Researcher: The target is 5-formyltetrahydrofolate cyclo-ligase from Persicobacteraceae.

Target sequence: MLKPDLRKHFLNRRKLTDDSVIEKQSLDVRDRFAEEFGKLEFETVHCFLPILKHKEINTWPLIDFFSEKTVVVSKSDFKTHEMHSFVLEKNTPLEENRWGIPEPVNARPIHEHKIDLVLIPLLTFDKLGYRVGYGKGFYDRFLQRCRPDVLKVGLSLEAPVEKISDTHEHDQKLDYCITPDKVWSFV

Starting binder: MEQMVRILEEYIRKRGNVPDTMYEVLRELKGARDEREAKRIFKKYGFRGLFILVEMEKLRENR

Predicted structure:
């Protein structure tokens, strides 16, 4: 299937999913991460804040799990499709922008080369490690600013599709994707 | 250490077009005596993320 068709299909599936299922599966994803990544010595992790009205995975259990790590979040520039990185501390105020997206307020900036692991939002992914996002290229652009060896870890409440038909030469592959029942490896 | 070397060799083979410094990591890793030395080698060349990846694959194989 092509990316536009996959995007439409999985957005519709999300609308039909009950919030209690999303919350349960979000905890399962946290548990899969803790099992497989919990012993690893990374220091700095980038994690998206959930846009709950979009039926996204709730990343707050993961953020709580990272209590001993440096947690990095983004503010998005919708004109340039760039993301700017900030440290999330326990006292960092969050405010929704005009798009309903939570963003840090008065937070300390941090350079992307400090990031060891990026948790990547997606609508679906395939068995080759390619993903379909919301179509604006935010994460592909963001990852270009990270170190070449940054870990790229997708989070998905659904199993992968077999193959995305219209991938491009410069699309960034995931290294792993975590679903509620297991961690998928593409390395 | 043989496990880590094999994992990195497989990673390089699957990627195909990797930075030359990754081959330097592989060369030095073959001479490393333990994981502490391995971690230092990965960090020396700026591959902290790659070390984490190799460790993850090693753990997955050992379970």
């Amino acid at each position: 299937m092509l990316k536009p068709d996959l995007r439409k299909h999985f957005l519709n599936r999300r609308k039909l999913t009950d919030d209690s299922v999303i919350e349960k599966q979000s905890l399962d994803v946290r548990d899969r991460f803790a099992e497989e990544f919990g012993k690893l010595e990374f220091e700095t992790v980038h994690c998206f804040l959930p846009i709950l009205k979009h039926k996204e995975i709730n990343t707050w259990p993961l953020i709580d799990f990272f209590s001993e790590k440096t947690v990095v979040v983004s503010k998005s520039d919708f004109k340039t499709h760039e993301m700017h990185s900030f440290v999330l501390e326990k006292n960092t105020p969050l405010e929704e922008n005009r798009w309903g997206i939570p963003e840090p307020v008065n937070a300390r900036p941090i350079h992307e080369h400090k990031i060891d692991l990026v948790l990547i939002p997606l609508l679906t992914f395939d068995k080759l490690g390619y993903r379909v996002g919301y179509g604006k290229g935010f994460y592909d652009r963001f990852l270009q600013r990270c170190r070449p060896d940054v870990l790229k870890v997708g989070l998905s409440l659904e199993a992968p599709v077999e193959k995305i038909s219209d991938t491009h030469e410069h699309d960034q592959k995931l290294d792993y994707c975590i679903t509620p029942d297991k961690v998928w490896s593409f390395v | 250490m043989e496990q880590m070397v094999r994992i990195l060799e497989e990673y390089i083979r699957k990627r195909g077009n990797v930075p030359d410094t990754m081959y330097e990591v592989l060369r030095e890793l073959k001479g490393a005596r333990d994981e502490r030395e391995a971690k230092r080698i990965f960090k020396k060349y700026g591959f902290r993320g790659l070390f984490i990846l190799v460790e993850m694959e090693k753990l997955r194989e050992n379970r």

Modeller: All structures and binding outcomes here are computed, not measured.

Researcher: What does K14E+K39F do to the starting binder?

Modeller: The modelled interface deteriorates. Binder K14 loses its hydrogen bond to the backbone of target V187, and E14 finds no steady partner. F39 rests against target E41 and E43, but cannot keep the lysine's salt bridge to E41. Either loss could matter. The start remains our reference, the best design so far.

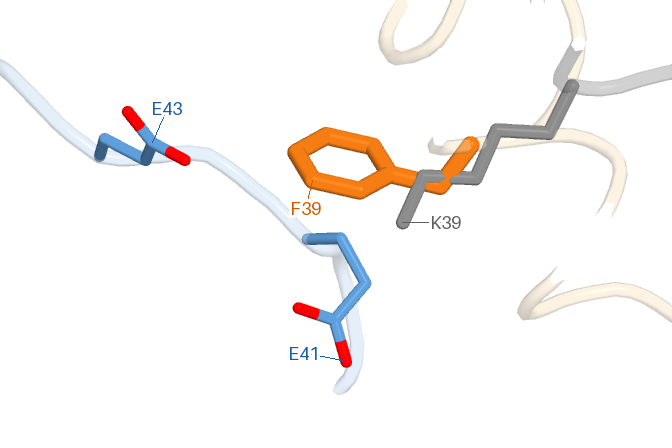
K39F beside target E41 and E43, with the old side chain gray, the new one orange and target residues blue. Dashes in these pictures mark polar contacts in a single prediction; some don't hold up in repeat predictions, and the text doesn't count them.

Researcher: And L53Y alone?

Modeller: This mutant also has a poorer modelled interface. The leucine packs against target V187, while tyrosine reaches L151 and Y176 as well. However, binder E57 loses its packing on V187, so the larger ring may crowd a useful neighbour.

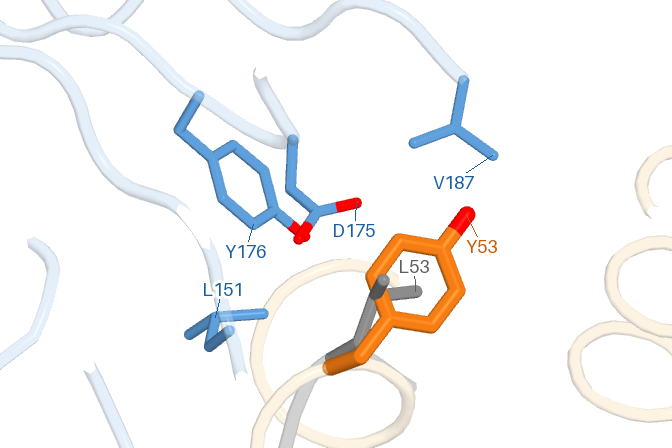
L53Y with target L151, D175, Y176 and V187.

Researcher: How does K14L+K39L+E57P fare?

Modeller: The modelled interface deteriorates sharply, and no reliable binding arrangement emerges. Both lysines' polar contacts are removed, along with binder E57's hydrogen bonds to target Y176 and S185. Proline could also distort the binder's fourth helix, but these effects cannot be separated.

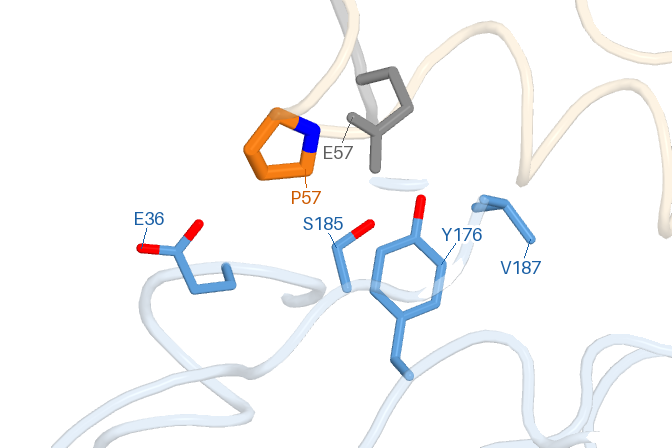
E57P with target E36, Y176, S185 and V187.

Researcher: What about F47M+G49L+M56R?

Modeller: There is a large deterioration, with the binder's modelled placement left uncertain. In the reference, binder F47 and the backbone of G49 meet target D149, while M56 lies against E36, F37, L40 and Y176. Leucine may be too bulky at 49, or arginine too polar for that largely hydrophobic patch.

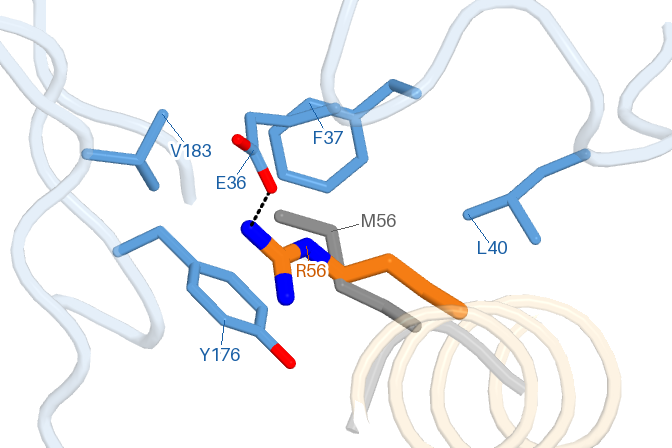
M56R with target E36, F37, L40, Y176 and V183.

Researcher: Suppose the mutations are K39N+G46W+L53M.

Modeller: The modelled interface gets much worse, and the binder has no dependable position. Asparagine cannot form the salt bridge to target E41, and methionine alters the side chain facing V187. Binder G46 only grazes target R147 and D149, but tryptophan might strain its loop. No single culprit stands out.

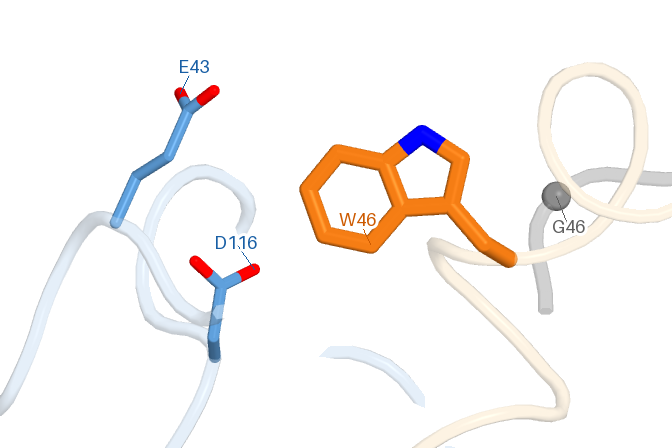
G46W laid onto the reference pose, with target E43 and D116.

Researcher: And F47H+R48K+L50K?

Modeller: Again the modelled interface deteriorates badly, without a trustworthy pose. All three original residues contact target D149, R48 and L50 through their backbones, and R48 also pairs with D116. Lysine preserves the charge at 48, but perhaps not the geometry, and losing two hydrophobic side chains may unsettle the start of the helix.

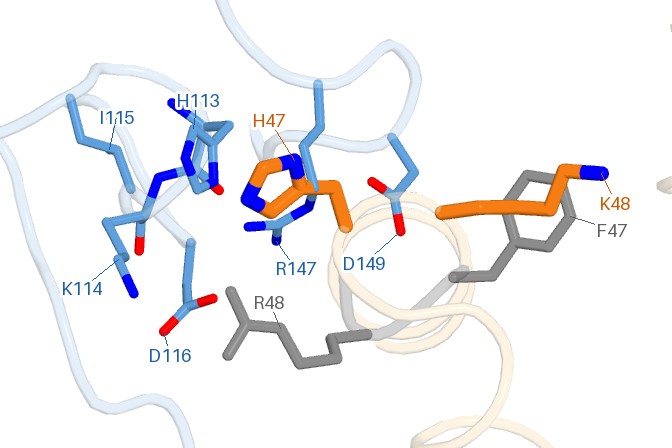
R48K and F47H laid onto the reference pose, with target residues including D116, R147 and D149.

Researcher: What happens with Y11I?

Modeller: It brings a steep deterioration, with no convincing modelled complex. Binder Y11 has no steady target contact in the reference, so the contacts do not explain this. The tyrosine may help hold the binder's own helices together.

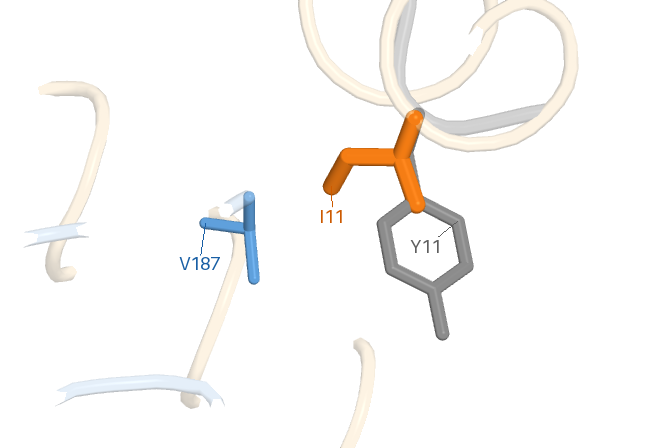
Y11I laid onto the reference pose, with target V187.

Researcher: What about I52F?

Modeller: The modelled interface improves, and this mutant becomes the reference. Isoleucine packs against target L40, F42 and L151. Phenylalanine keeps F42 and exchanges the others for E41 and D116, so its broad, flat ring probably fits this surface better.

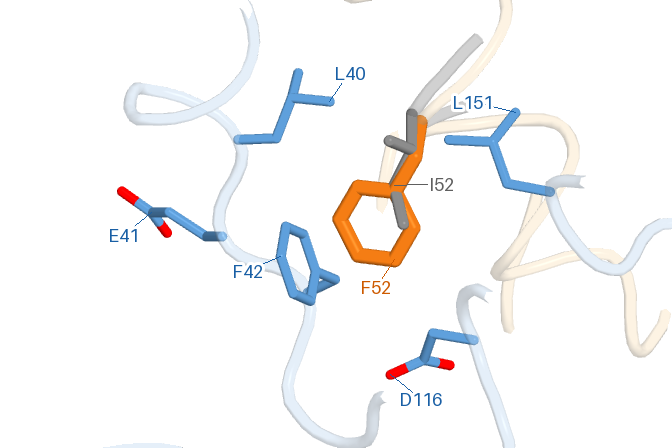
I52F with target L40, E41, F42, D116 and L151.

Researcher: How does M22F+G49P do on that background?

Modeller: The modelled interface deteriorates severely, leaving the pose unresolved. Binder M22 has no steady target contact to lose, but G49 hydrogen-bonds to target D149 through its backbone. Proline lacks the amide hydrogen for that, which may contribute, although the mutant does not isolate it.

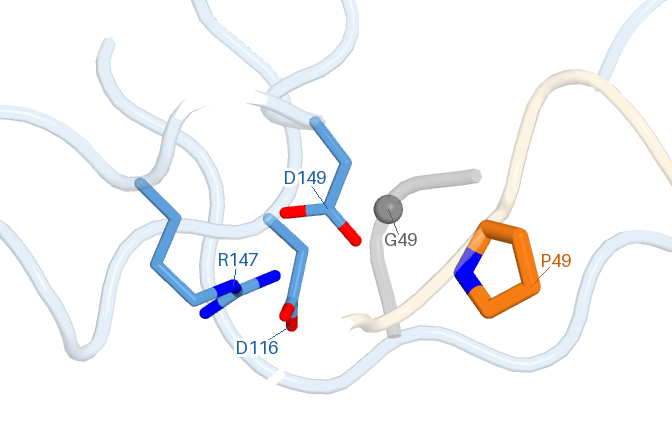
G49P with target D116, R147 and D149.

Researcher: And G46D+G49P?

Modeller: That too makes the modelled interface far worse, and the binder sits differently. Its D46 just brushes target R147 and D149, as glycine does, while P49 trades the hydrogen bond to D149 for a glancing contact. The shared proline is a plausible cause on this background.

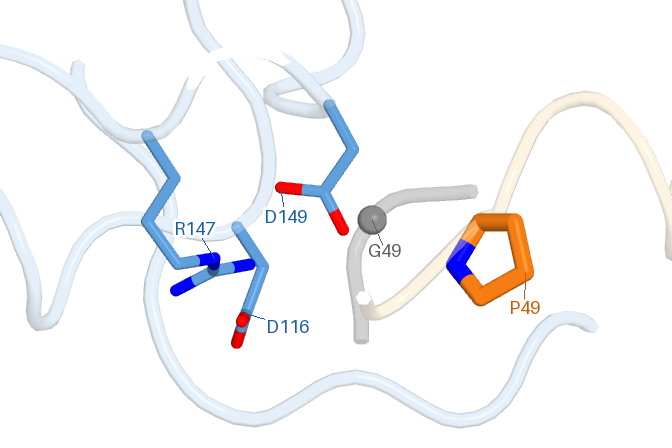
G49P with target D116, R147 and D149.

Researcher: What comes of E55L+E57F?

Modeller: A large deterioration in the modelled interface. Binder L55 now packs on target L40, which the glutamate scarcely reaches. F57 retains contact with target V187 but cannot hydrogen-bond to Y176 and S185. The added hydrophobic contact apparently does not repay those bonds.

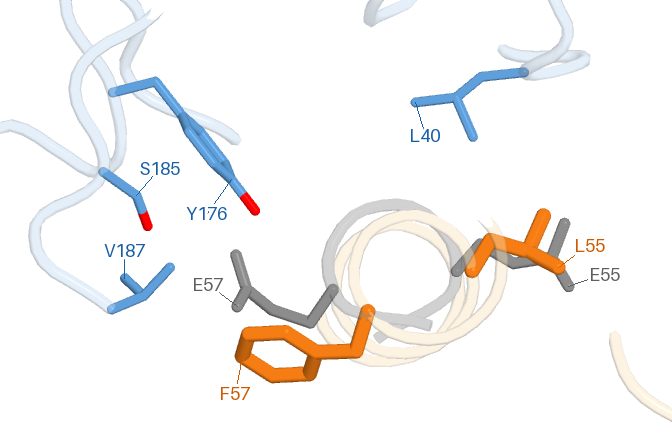
E57F and E55L with target L40, Y176, S185 and V187.

Researcher: What about M22F+G46D?

Modeller: Together they improve the modelled interface, and both enter the reference. Unlike methionine, binder F22 packs against target P148 and D149, while D46 still only skims R147 and D149. The binder's first helix also engages further: Y11 hydrogen-bonds to target D175, R15 bonds to the P148 backbone, and K14 packs on V187. The wider footprint probably helps, but neither mutation can take sole credit.

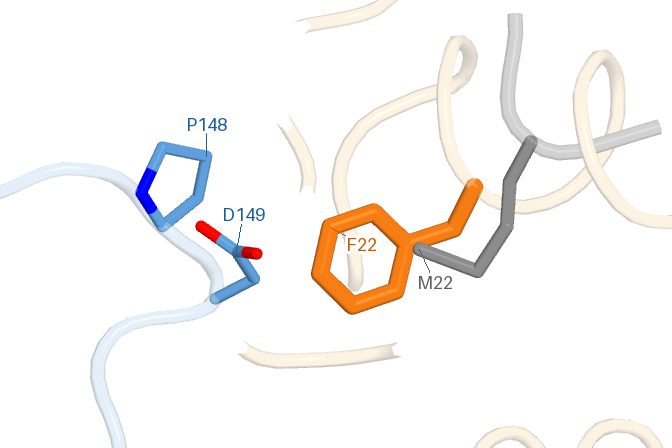
M22F with target P148 and D149.

Researcher: And from there, G49P+M56L+L59E?

Modeller: The modelled interface improves, so all three are carried forward. Binder P49 gives up glycine's hydrogen bond but packs against target D116, R147 and D149, and binder D46 gains a salt bridge to R147. L56 keeps methionine's contacts with target E36, F37 and Y176, dropping L40. Neither residue at 59 has a steady target contact. Proline often suits a helix's first turn, but its earlier results suggest that here it depends on the accompanying mutations.

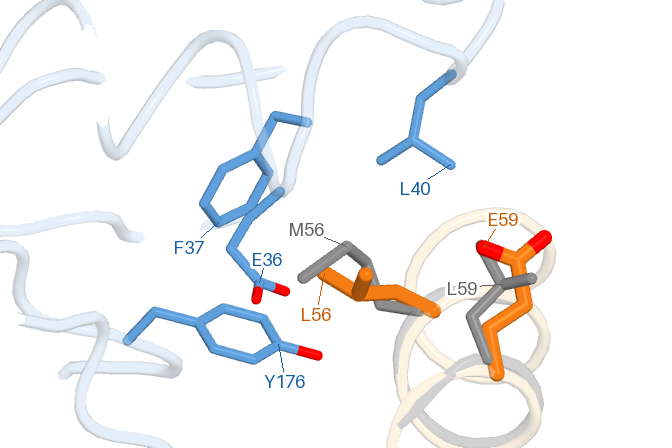
M56L and L59E with target E36, F37, L40 and Y176.

Researcher: What does P49G+L50E do?

Modeller: It makes the modelled interface deteriorate heavily, and the binder shifts. Glycine regains its bond to target D149, but proline's packing is gone, as are both L50's packing and its backbone bond to D149. Binder K14 and R15 lose hydrogen bonds too. Glutamate may be repelled by D149, though the reversal at 49 could also contribute.

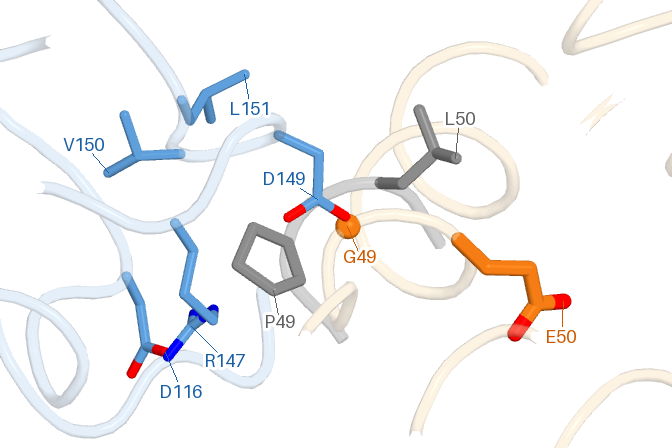
P49G and L50E with target D116, R147, D149, V150 and L151.

Researcher: How about E57L by itself?

Modeller: The modelled interface is far poorer. Leucine cannot make glutamate's hydrogen bonds to target Y176 and S185, and it ends up only grazing L40. The binder moves, with its R15 leaving target P148 for K173, L174 and D175. This single mutation suggests that E57 helps fix the binder's position.

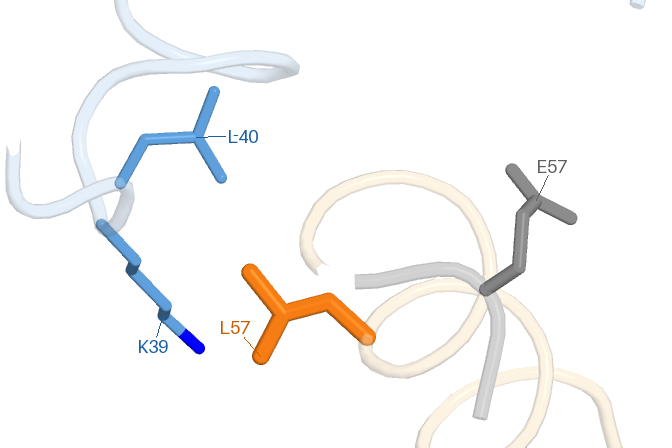
E57L with target K39 and L40, the reference binder laid onto the mutant's pose.

Researcher: And R48L?

Modeller: The deterioration is large, and no settled modelled pose remains. In the reference, binder R48 forms salt bridges with target E43 and D116. Leucine offers those acids no charge partner, which probably removes an anchor.

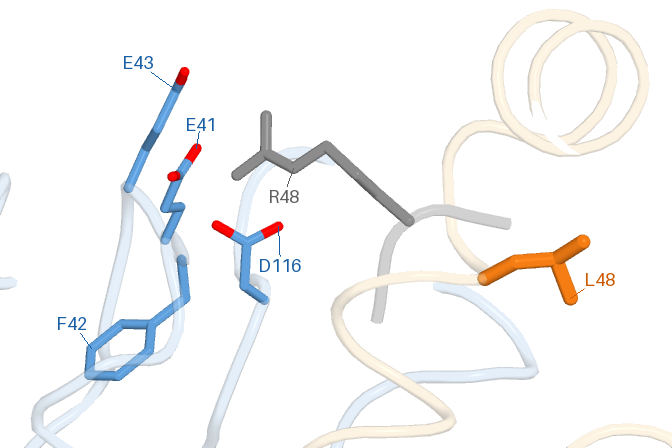
R48L laid onto the reference pose, with target E41, F42, E43 and D116.

Researcher: What is the result of L50H?

Modeller: The modelled interface deteriorates greatly, and the binder cannot be placed with confidence. Its L50 both packs on target D149 and bonds to it through the backbone. Histidine could in principle keep that bond, so the side chain's shape or hydrophobicity seems to matter.

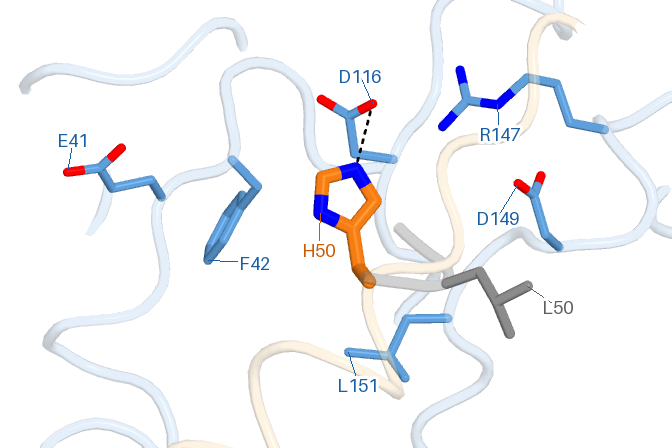
L50H with target residues including D116, R147, D149 and L151.

Researcher: What about E57R+R63L?

Modeller: This mutant's modelled interface is much worse. Binder R57 abandons target Y176 and S185 for the backbone of E36, while L63 loses arginine's salt bridge to E36. The binder shifts, breaking its D46 salt bridge with target R147. This fits the other substitutions at 57, although the change at 63 may add to the damage.

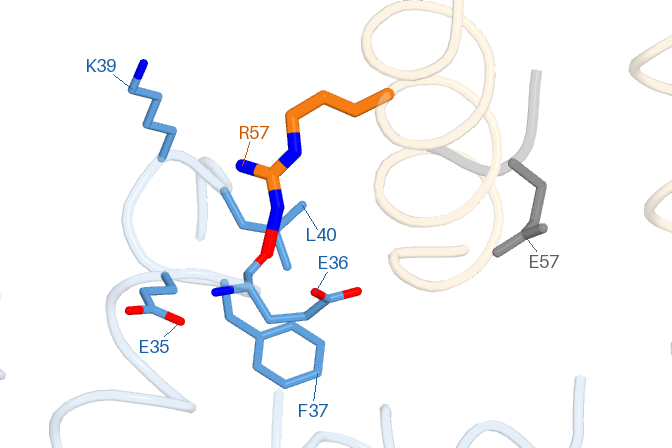
E57R with target E35, E36, F37, K39 and L40, the reference binder laid onto the mutant's pose.

Researcher: Which design is best overall?

Modeller: The reference carrying M22F+G46D+G49P+I52F+M56L+L59E. Its modelled interface is confidently predicted and greatly improved over the start.

Final binder: MEQMVRILEEYIRKRGNVPDTFYEVLRELKGARDEREAKRIFKKYDFRPLFFLVELEKERENR

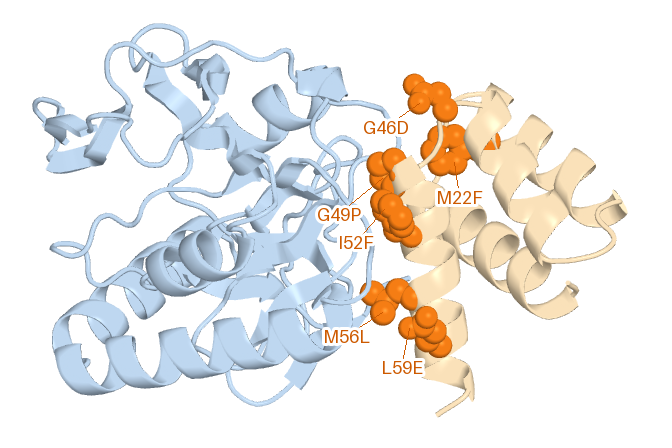
The final complex, with the target pale blue, the binder pale orange and side chains that differ from the start as orange spheres.

Researcher: What does this target want from a binder?

Modeller: The predictions favor a hydrophobic face on the fourth helix, held by polar anchors. Binder F52 supplies an aromatic ring against target L40, E41 and F42. Leucine at 53 meets target L151 and V187, and leucine at 56 meets F37 and Y176. The best-supported anchors are binder R48, pairing with target E43 and D116, and binder E57, hydrogen-bonding to target Y176 and S185. Binder R60 and R63 add positive charge beside target E36.

Around target R147, P148 and D149, the favored set is binder F22, D46, F47, P49 and L50, though proline only appears helpful in combination. Binder Y11, K14 and R15 extend the interface with hydrogen bonds to target D175, V187 and P148.

The predictions argue against leucine at 48, replacing glutamate at 57, polar or charged side chains at 50, and tyrosine at 53. They also caution against treating a residue as expendable because it lacks target contacts, as Y11 does in the starting binder.